Side-chain replacements in a minibinder against a Herbaspirillum phosphatase domain

This site asks a binder to solve a mixed chemical problem: cover nonpolar side chains on a helical surface, accommodate the lysines and glutamate beside them, and meet a loop that offers both hydrophobic and hydrogen-bonding groups. The target is a tyrosine specific protein phosphatases domain-containing protein from Herbaspirillum, possibly a single domain of it. All structures and binding effects described here are computed, not measured.

Target sequence: MPAQLHQVLDAIFRFAAAGSQRQVIAVPRAVAQQLPLVENLAVVSITAPEKEQAALAPFEHVLRLSFADIDFLSNDMSQRSKAKLKDAFTAEQAREVITFINKLPATIATIVVHCEGGYSRSCAIAKALHHIYGYEVRREDLKEMNPSVLAVMLKVAMEKQKAP

Starting minibinder, 71 residues: NNLKEALAAFLELLEAYKQGKFRMSDFPDDDEFEELLEEYANSDDEEIRSLAKRILKLYRYYRRYRRRRRR

Predicted structure:
Amino acid sequence: MPAQLHQVLDAIFRFAAAGSQRQVIAVPRAVAQQLPLVENLAVVSITAPEKEQAALAPFEHVLRLSFADIDFLSNDMSQRSKAKLKDAFTAEQAREVITFINKLPATIATIVVHCEGGYSRSCAIAKALHHIYGYEVRREDLKEMNPSVLAVMLKVAMEKQKAP
Amino acid sequence: NNLKEALAAFLELLEAYKQGKFRMSDFPDDDEFEELLEEYANSDDEEIRSLAKRILKLYRYYRRYRRRRRR
């Protein structure tokens, strides 16, 4: 079940009261568009190429990405998905995410990641950030996340750790 | 620390794909990444070394599987 606005707000405010640990929350577009301006929040906004950008409060730290929900490693990819392979998540976009996170000030306690539904693309990014950076994940059901997005994120993260 | 977590997560993902549900046409056939995994497989850290060797076995399997399906 995708996160509801009240659950997300509760997570943001309870987390801030509990201490200095960092979290990542995957949410649907509709929830992200209703979030109030909170200074300790950063947003990764994922929009399908055919849709307008999400209407967000003026958060200081926003990364906007445009890619389709394509699981290009799946044996069961539909003909509709095959037609959209050019819009799939890329290594360059993964580098954009990693650069964005690396540049965040220490005051950012919560990263909100959204896509349309809040359970495929955004959950894959959230899971990647958990494994790469240690952010606490607020979604427990990750079986519907896009595994191809996760794979690209992890591969690029491993490649960047070699660079320094 | 973060490297071990990334390697463990990547291995888990590859093992899920091995369960026979892969469409392998778009899996990266990437010599540079394989070389990086070989470097990790010679790491002084036992956990990194073990994870990297297990990943390499699956990564090479997928690269051969992909080549066979494209031929």

In the starting model, the binder's first two helices lie against the target's helical stretch from Pro147 to Gln161. The binder's N-terminus sits near target Ile132, and the loop between those two helices meets target Phe72 to Asn75. Each mutant is made from, and compared with, the parent sequence, meaning the best design so far.

1. F10N and D26E change two binder residues: Phe10, which reaches from helix 1 to target Ala151, Leu154 and Met158, and Asp26, a loop residue against target Phe72. The predicted verdict on this pair is greatly reduced binding. The mutant cannot be placed reliably on the target. A small polar amide is probably a poor substitute for a ring on this nonpolar patch, although the two replacements are not separated here.

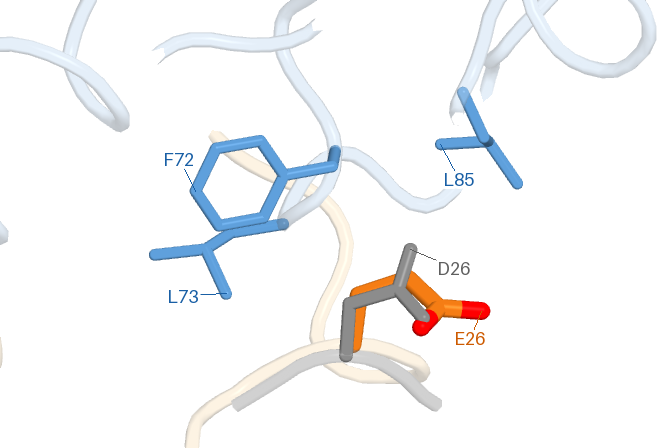
D26E overlaid on the parent's pose, with the old side chain in gray, the new one in orange, and target Phe72, Leu73 and Leu85 in blue. Only one of the repeated predictions is pictured each time, with dashes for its possible hydrogen bonds; the description keeps to bonds found in a majority of the models.

2. R23F and F27V alter the loop, while L36F and Y40F alter helix 2. Arg23 shares a backbone hydrogen bond with target Leu73 and lies against Ser74 and Asn75, and Phe27 also contacts Leu73. Leu36 meets target Glu159 and Lys162, and Tyr40 hydrogen-bonds to the backbone of target Met158. For this mutant, predicted affinity declines steeply. No dependable complex emerges. Phenylalanine at position 40 lacks the hydroxyl for that hydrogen bond, but any of the four changes could contribute.

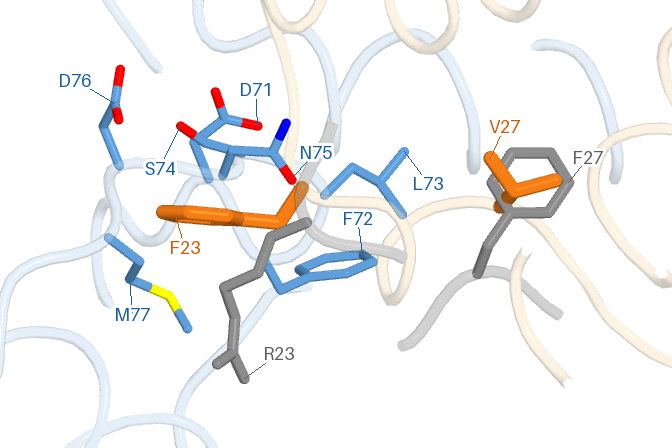
R23F and F27V overlaid on the parent's pose, beside target Asp71 through Met77.

3. L13A shortens a helix 1 leucine that rests on target Pro147, Leu150 and Ala151. Binding after L13A is predicted to be much weaker, with no well-defined bound position. The likely reason is that a methyl group cannot fill the nonpolar space that leucine occupies.

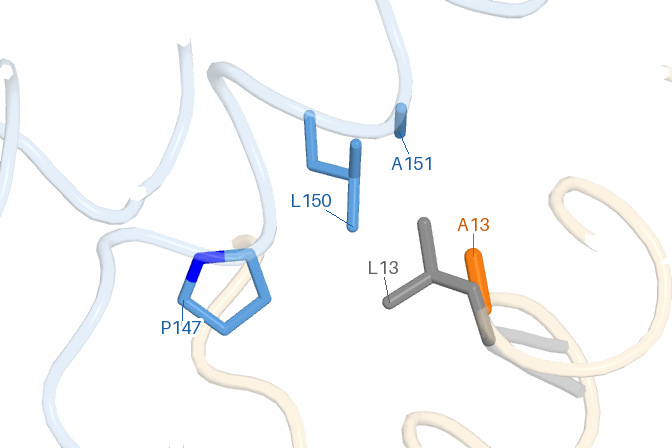
L13A overlaid on the parent's pose, with target Pro147, Leu150 and Ala151.

4. F22Y adds a hydroxyl to a loop phenylalanine that only grazes target Leu73, Ser74 and Asn75. After F22Y, the binder is expected to gain affinity over the parent sequence. Tyr22 now lies against target Pro147. Aromatic rings pair well with proline, which may explain the gain, and no hydrogen bond from the hydroxyl to the target appears. F22Y is carried forward.

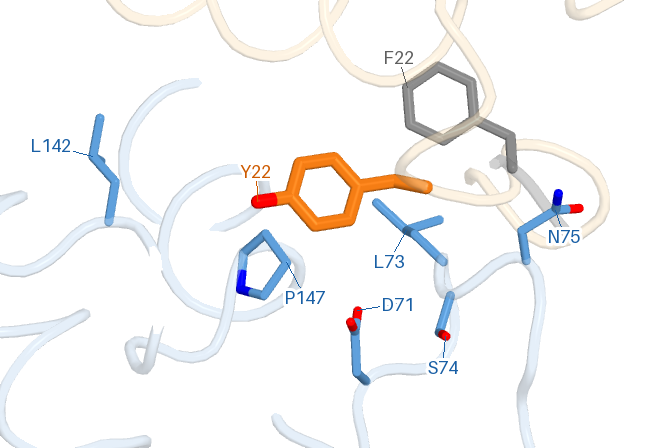
F22Y with target Leu73, Ser74, Asn75 and Pro147.

5. L7I and F10W in helix 1 come with F33H and Y40N in helix 2. All four original residues contact target Met158, with Phe10 also covering target Ala151 and Leu154, and Phe33 target Lys155. The prediction for this set: a far worse binder. Its placement on the target is uncertain. Changing shape and polarity all around one methionine plausibly spoils the fit, but no single replacement can be blamed.

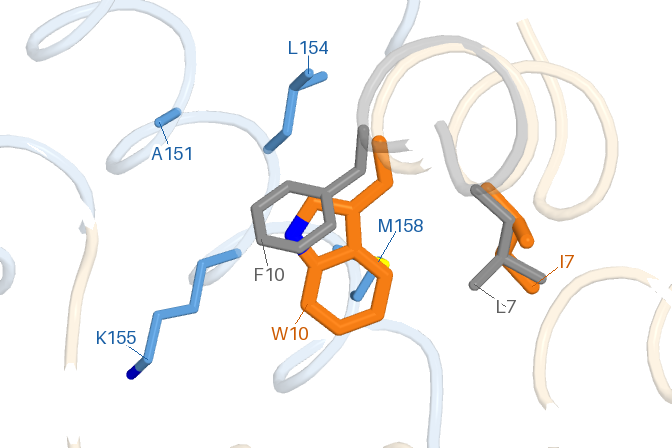
F10W and L7I overlaid on the parent's pose, with target Ala151, Leu154, Lys155 and Met158.

6. This mutant combines L3M, D30A, F33M and L36F. Leu3 in helix 1 touches target Met158 and Gln161, and Asp30 in the loop forms a salt bridge with target Lys155. On helix 2, Phe33 covers target Lys155 and Met158, and Leu36 meets target Glu159 and Lys162. If you make these replacements, computed binding goes down sharply, and no convincing arrangement remains. Alanine cannot keep the salt bridge, though that loss is entangled with three changes in packing.

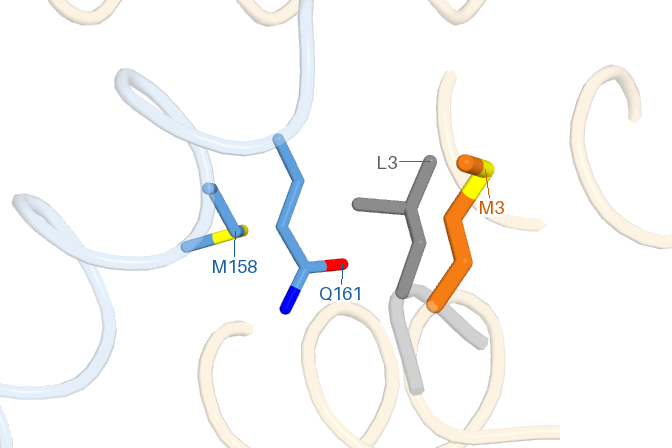
L3M overlaid on the parent's pose, with target Met158 and Gln161.

7. F33Y puts a hydroxyl on the helix 2 ring that lies over target Lys155 and Met158. The computed verdict on F33Y is a large reduction in binding. There is no reliable complex to inspect. One reading is that the spot suits a plain phenyl ring and has neither room nor a partner for the hydroxyl.

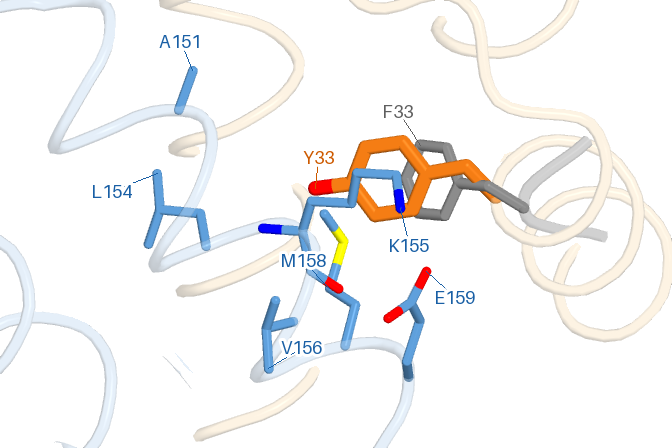
F33Y overlaid on the parent's pose, near target Lys155, Met158 and Glu159.

8. L13S places a small polar residue in helix 1, where the parent's leucine contacts target Leu150 and Ala151. For the L13S mutant, modelled affinity declines severely, and the binder finds no settled position. Like alanine, serine probably leaves this hydrophobic patch uncovered.

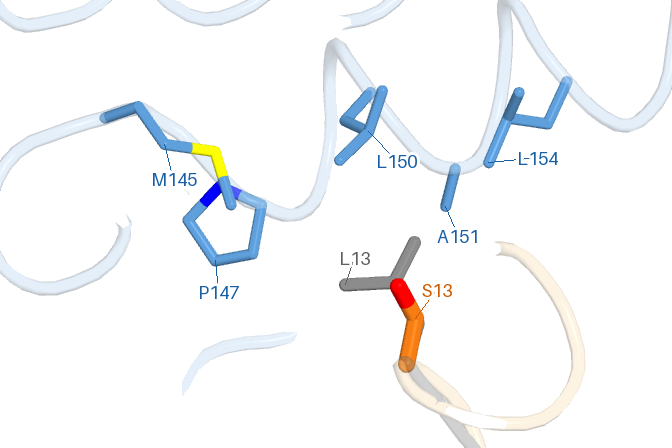
L13S overlaid on the parent's pose, near target Pro147, Leu150 and Ala151.

9. L13M changes the same leucine over target Leu150 and Ala151, and E39I replaces a helix 2 glutamate that pairs with target Lys162. Binding after the two is predicted to be weaker. The binder adopts a different pose, with Met13 against the target's Leu5, Leu9 and Pro36, and Ile39 making no lasting contact. Losing either leucine's branched shape or the salt bridge could be responsible.

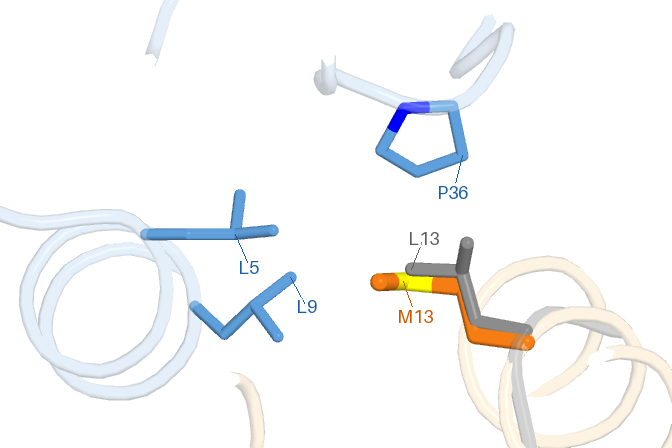
L13M with target Leu5, Leu9 and Pro36, the parent overlaid on the mutant's pose.

10. N1M changes the first residue, which has no persistent target contact, and A6T changes a helix 1 alanine that just brushes target His131, Leu154 and Met158. After these replacements, the binder shows a large predicted gain in affinity. Met1 settles against target Ile132, Tyr133, Ala157 and Gln161, and Thr6 meets target Leu154, while Phe10 loses touch with target Ala151. A flexible methionine seems well suited to that mostly nonpolar patch, but its share cannot be separated from the threonine's. Both join the parent sequence.

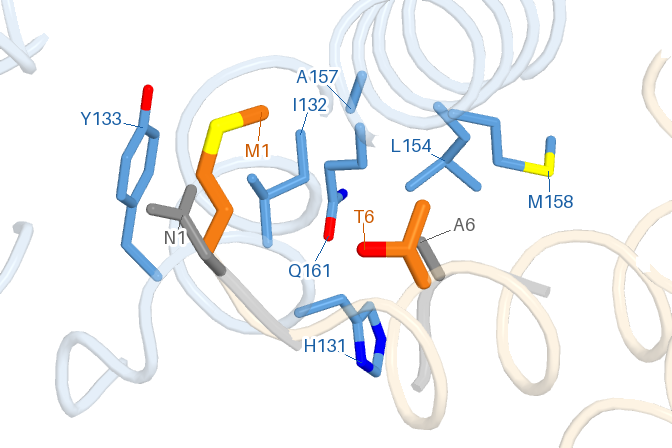
N1M and A6T with target Ile132, Tyr133, Leu154, Ala157 and Gln161.

11. M1W, F10I, Y17F and S25H are made together. Met1 occupies the patch just described. In helix 1, Phe10 covers target Leu154 and Met158, and Tyr17 contacts target Leu73, which the binder's loop residue Ser25 also skims. The modelled result: a much worse binder. Trp1 trades target Tyr133 for Met158, Ile10 keeps the same partners, Phe17 disengages, and His25 reaches target Phe72. Among other shifts, Leu3 lets go of target Gln161. The new contacts apparently do not repay the lost ones, though the responsible replacement is unknown.

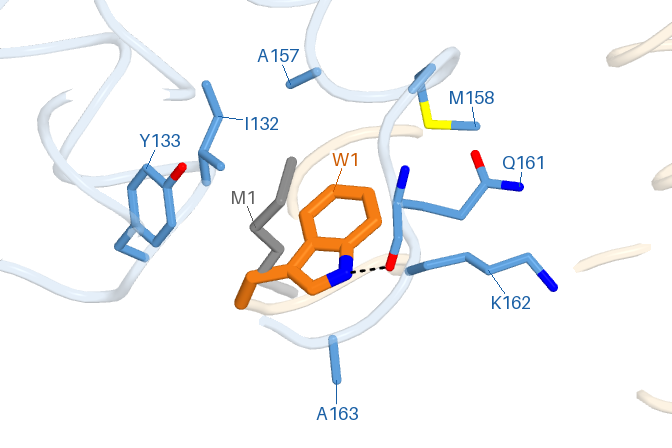
M1W with target Ile132, Tyr133, Ala157, Met158 and Gln161.

12. Y40Q replaces the helix 2 tyrosine that hydrogen-bonds to the backbone of target Met158. If you make Y40Q, predicted binding goes down. Gln40 only brushes target Lys162, although Thr6 picks up contact with target Met158. Glutamine can donate a hydrogen bond, but probably lacks the reach and rigidity for this one.

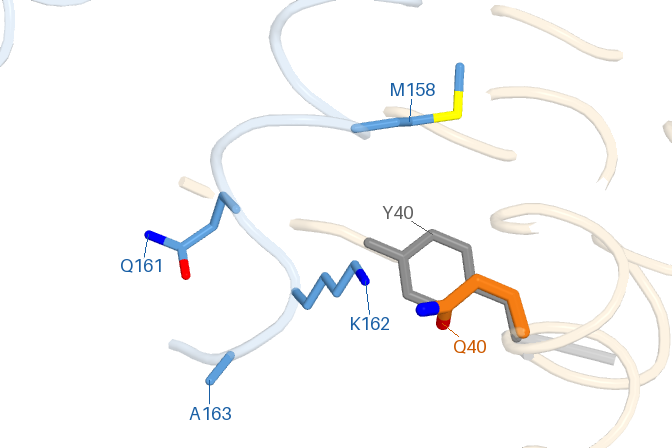
Y40Q with target Met158, Gln161, Lys162 and Ala163.

13. N2D introduces a charge near the binder's N-terminus, where Asn2 makes a backbone-to-backbone hydrogen bond with target Ile132. The predicted verdict on N2D is essentially unchanged binding. Asp2 keeps the bond, presumably because it does not depend on the side chain. The parent sequence retains Asn2.

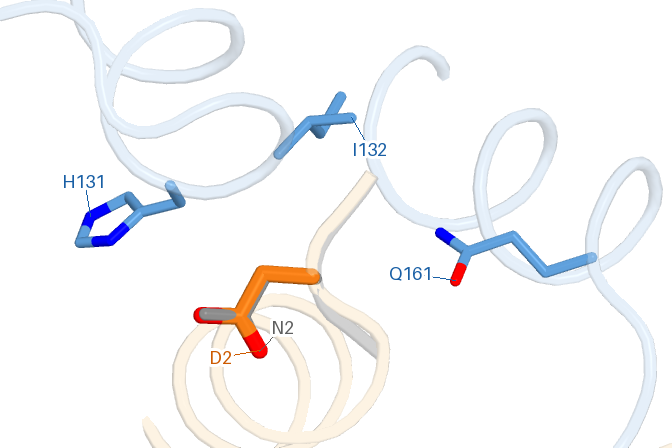
N2D with target His131, Ile132 and Gln161.

14. L36N makes a polar residue of the helix 2 leucine that leans on target Glu159. For the L36N mutant, computed affinity declines. Asn36 hardly reaches that glutamate, and Met1 and Leu3 lose their hold on target Gln161, even as Thr6 and Tyr40 gain packing against target Met158. Leucine probably covers the glutamate's methylene groups better and may help keep the binder seated.

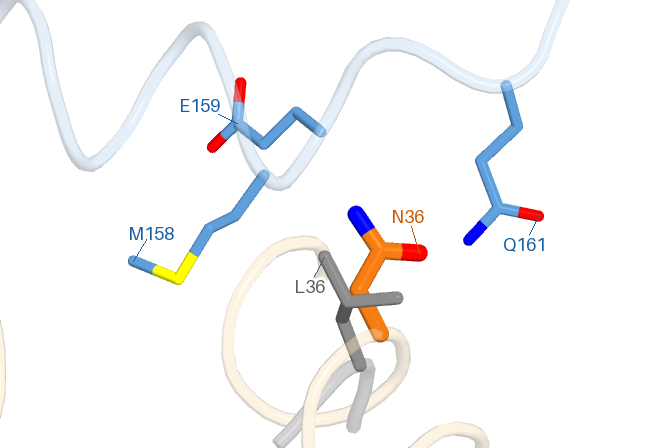
L36N with target Met158, Glu159 and Gln161.

15. Y40A removes both ring and hydroxyl from the helix 2 residue bonded to the backbone of target Met158. Binding after Y40A is expected to be weaker. Ala40 makes no stable contact and Phe27 leaves target Leu73, while Thr6 gains target Met158. Together with the glutamine result, this suggests that tyrosine's value lies in holding a donor at the proper distance.

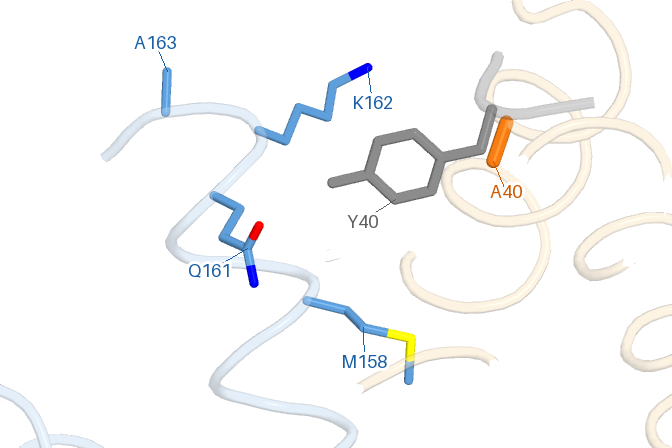
Y40A with target Met158, Gln161, Lys162 and Ala163.

16. L3Y is paired with R69K. Leu3 in helix 1 rests on target Gln161 and hydrogen-bonds to it through its own backbone, while Arg69 in helix 3 makes only glancing contact with target Asn75. After these replacements, the binder shows a large predicted loss in affinity. Tyr3 still touches Gln161 but the hydrogen bond is gone, Lys69 stays off the target, and Phe33 gains target Glu159. The bulkier ring may displace the start of helix 1, though an effect of R69K is not excluded.

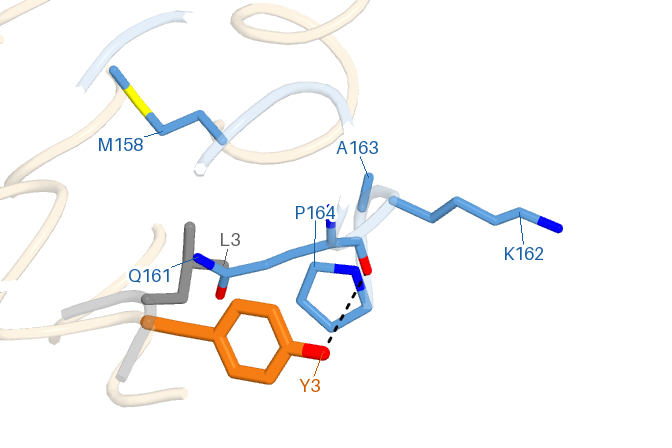
L3Y with target Met158 and Gln161 through Pro164.

17. S25T, D26E and P28V change loop residues that each skim target Leu73, and R66Y changes a helix 3 residue with no regular target contact. The prediction for these four: a better binder. Thr25 grazes target Phe72 and Leu73, and the other three make no lasting contact, so their own interactions do not explain the gain. Elsewhere, Phe27 gains target Ala151 and Val152 and the Lys21 backbone bonds to target Asn75, while Leu3 loses its hydrogen bond to target Gln161. The replacements may act by reseating the loop, and all four are kept.

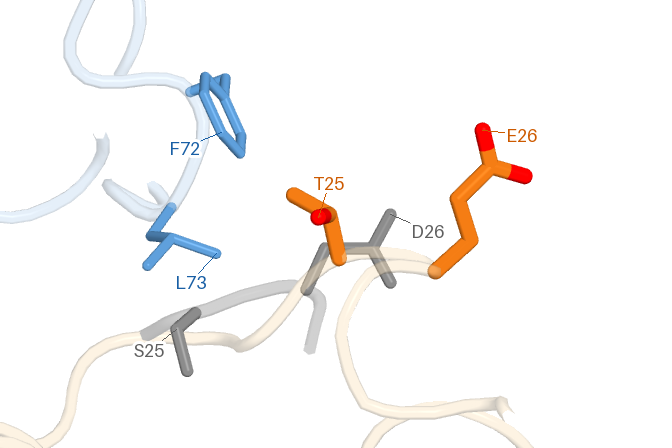
S25T and D26E with target Phe72 and Leu73, the parent overlaid on the mutant's pose.

The best design overall carries N1M, A6T, F22Y, S25T, D26E, P28V and R66Y. It is predicted to bind far better than the starting design, and its interface is modelled with confidence.

Final sequence: MNLKETLAAFLELLEAYKQGKYRMTEFVDDDEFEELLEEYANSDDEEIRSLAKRILKLYRYYRRYYRRRRR

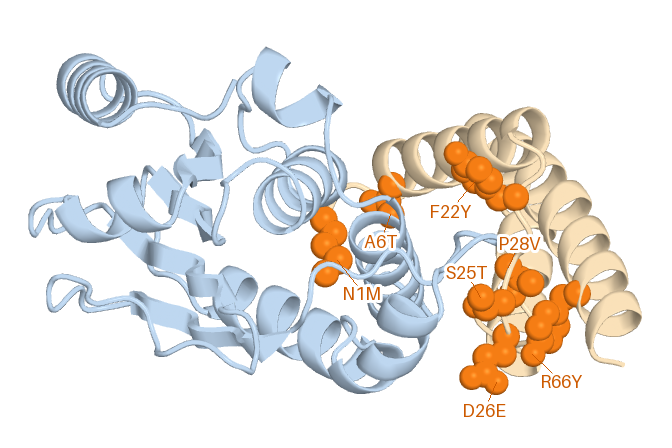
The whole final complex, with the target in pale blue, the binder in pale orange and side chains that differ from the start as orange spheres.

The predictions favor a closely fitted hydrophobic face over the target's Pro147 to Met158, supplied by binder Leu7, Phe10, Leu13, Phe27 and Phe33, with Leu36 alongside on target Glu159. Single replacements give the clearest support for leucine at 13 and 36, phenylalanine at 33, and a tyrosine at 40 that can bond to the backbone of target Met158. Tyrosine is also favored at 22, although its contact with target Pro147 is not a feature of the final interface.

At the edges, the predictions favor binder Met1 on target Ile132 and Tyr133 together with Thr6 on target Leu154, and a loop that lets Phe27 span target Leu73, Ala151 and Val152. These preferences come from grouped replacements, as does the case for keeping binder Leu3, Phe10 and the Asp30 salt bridge to target Lys155. Binder position 2 bonds through its backbone and accepts asparagine or aspartate. The changes to avoid are shrinking Leu13, making Leu36 polar, adding a hydroxyl to Phe33 and shortening Tyr40.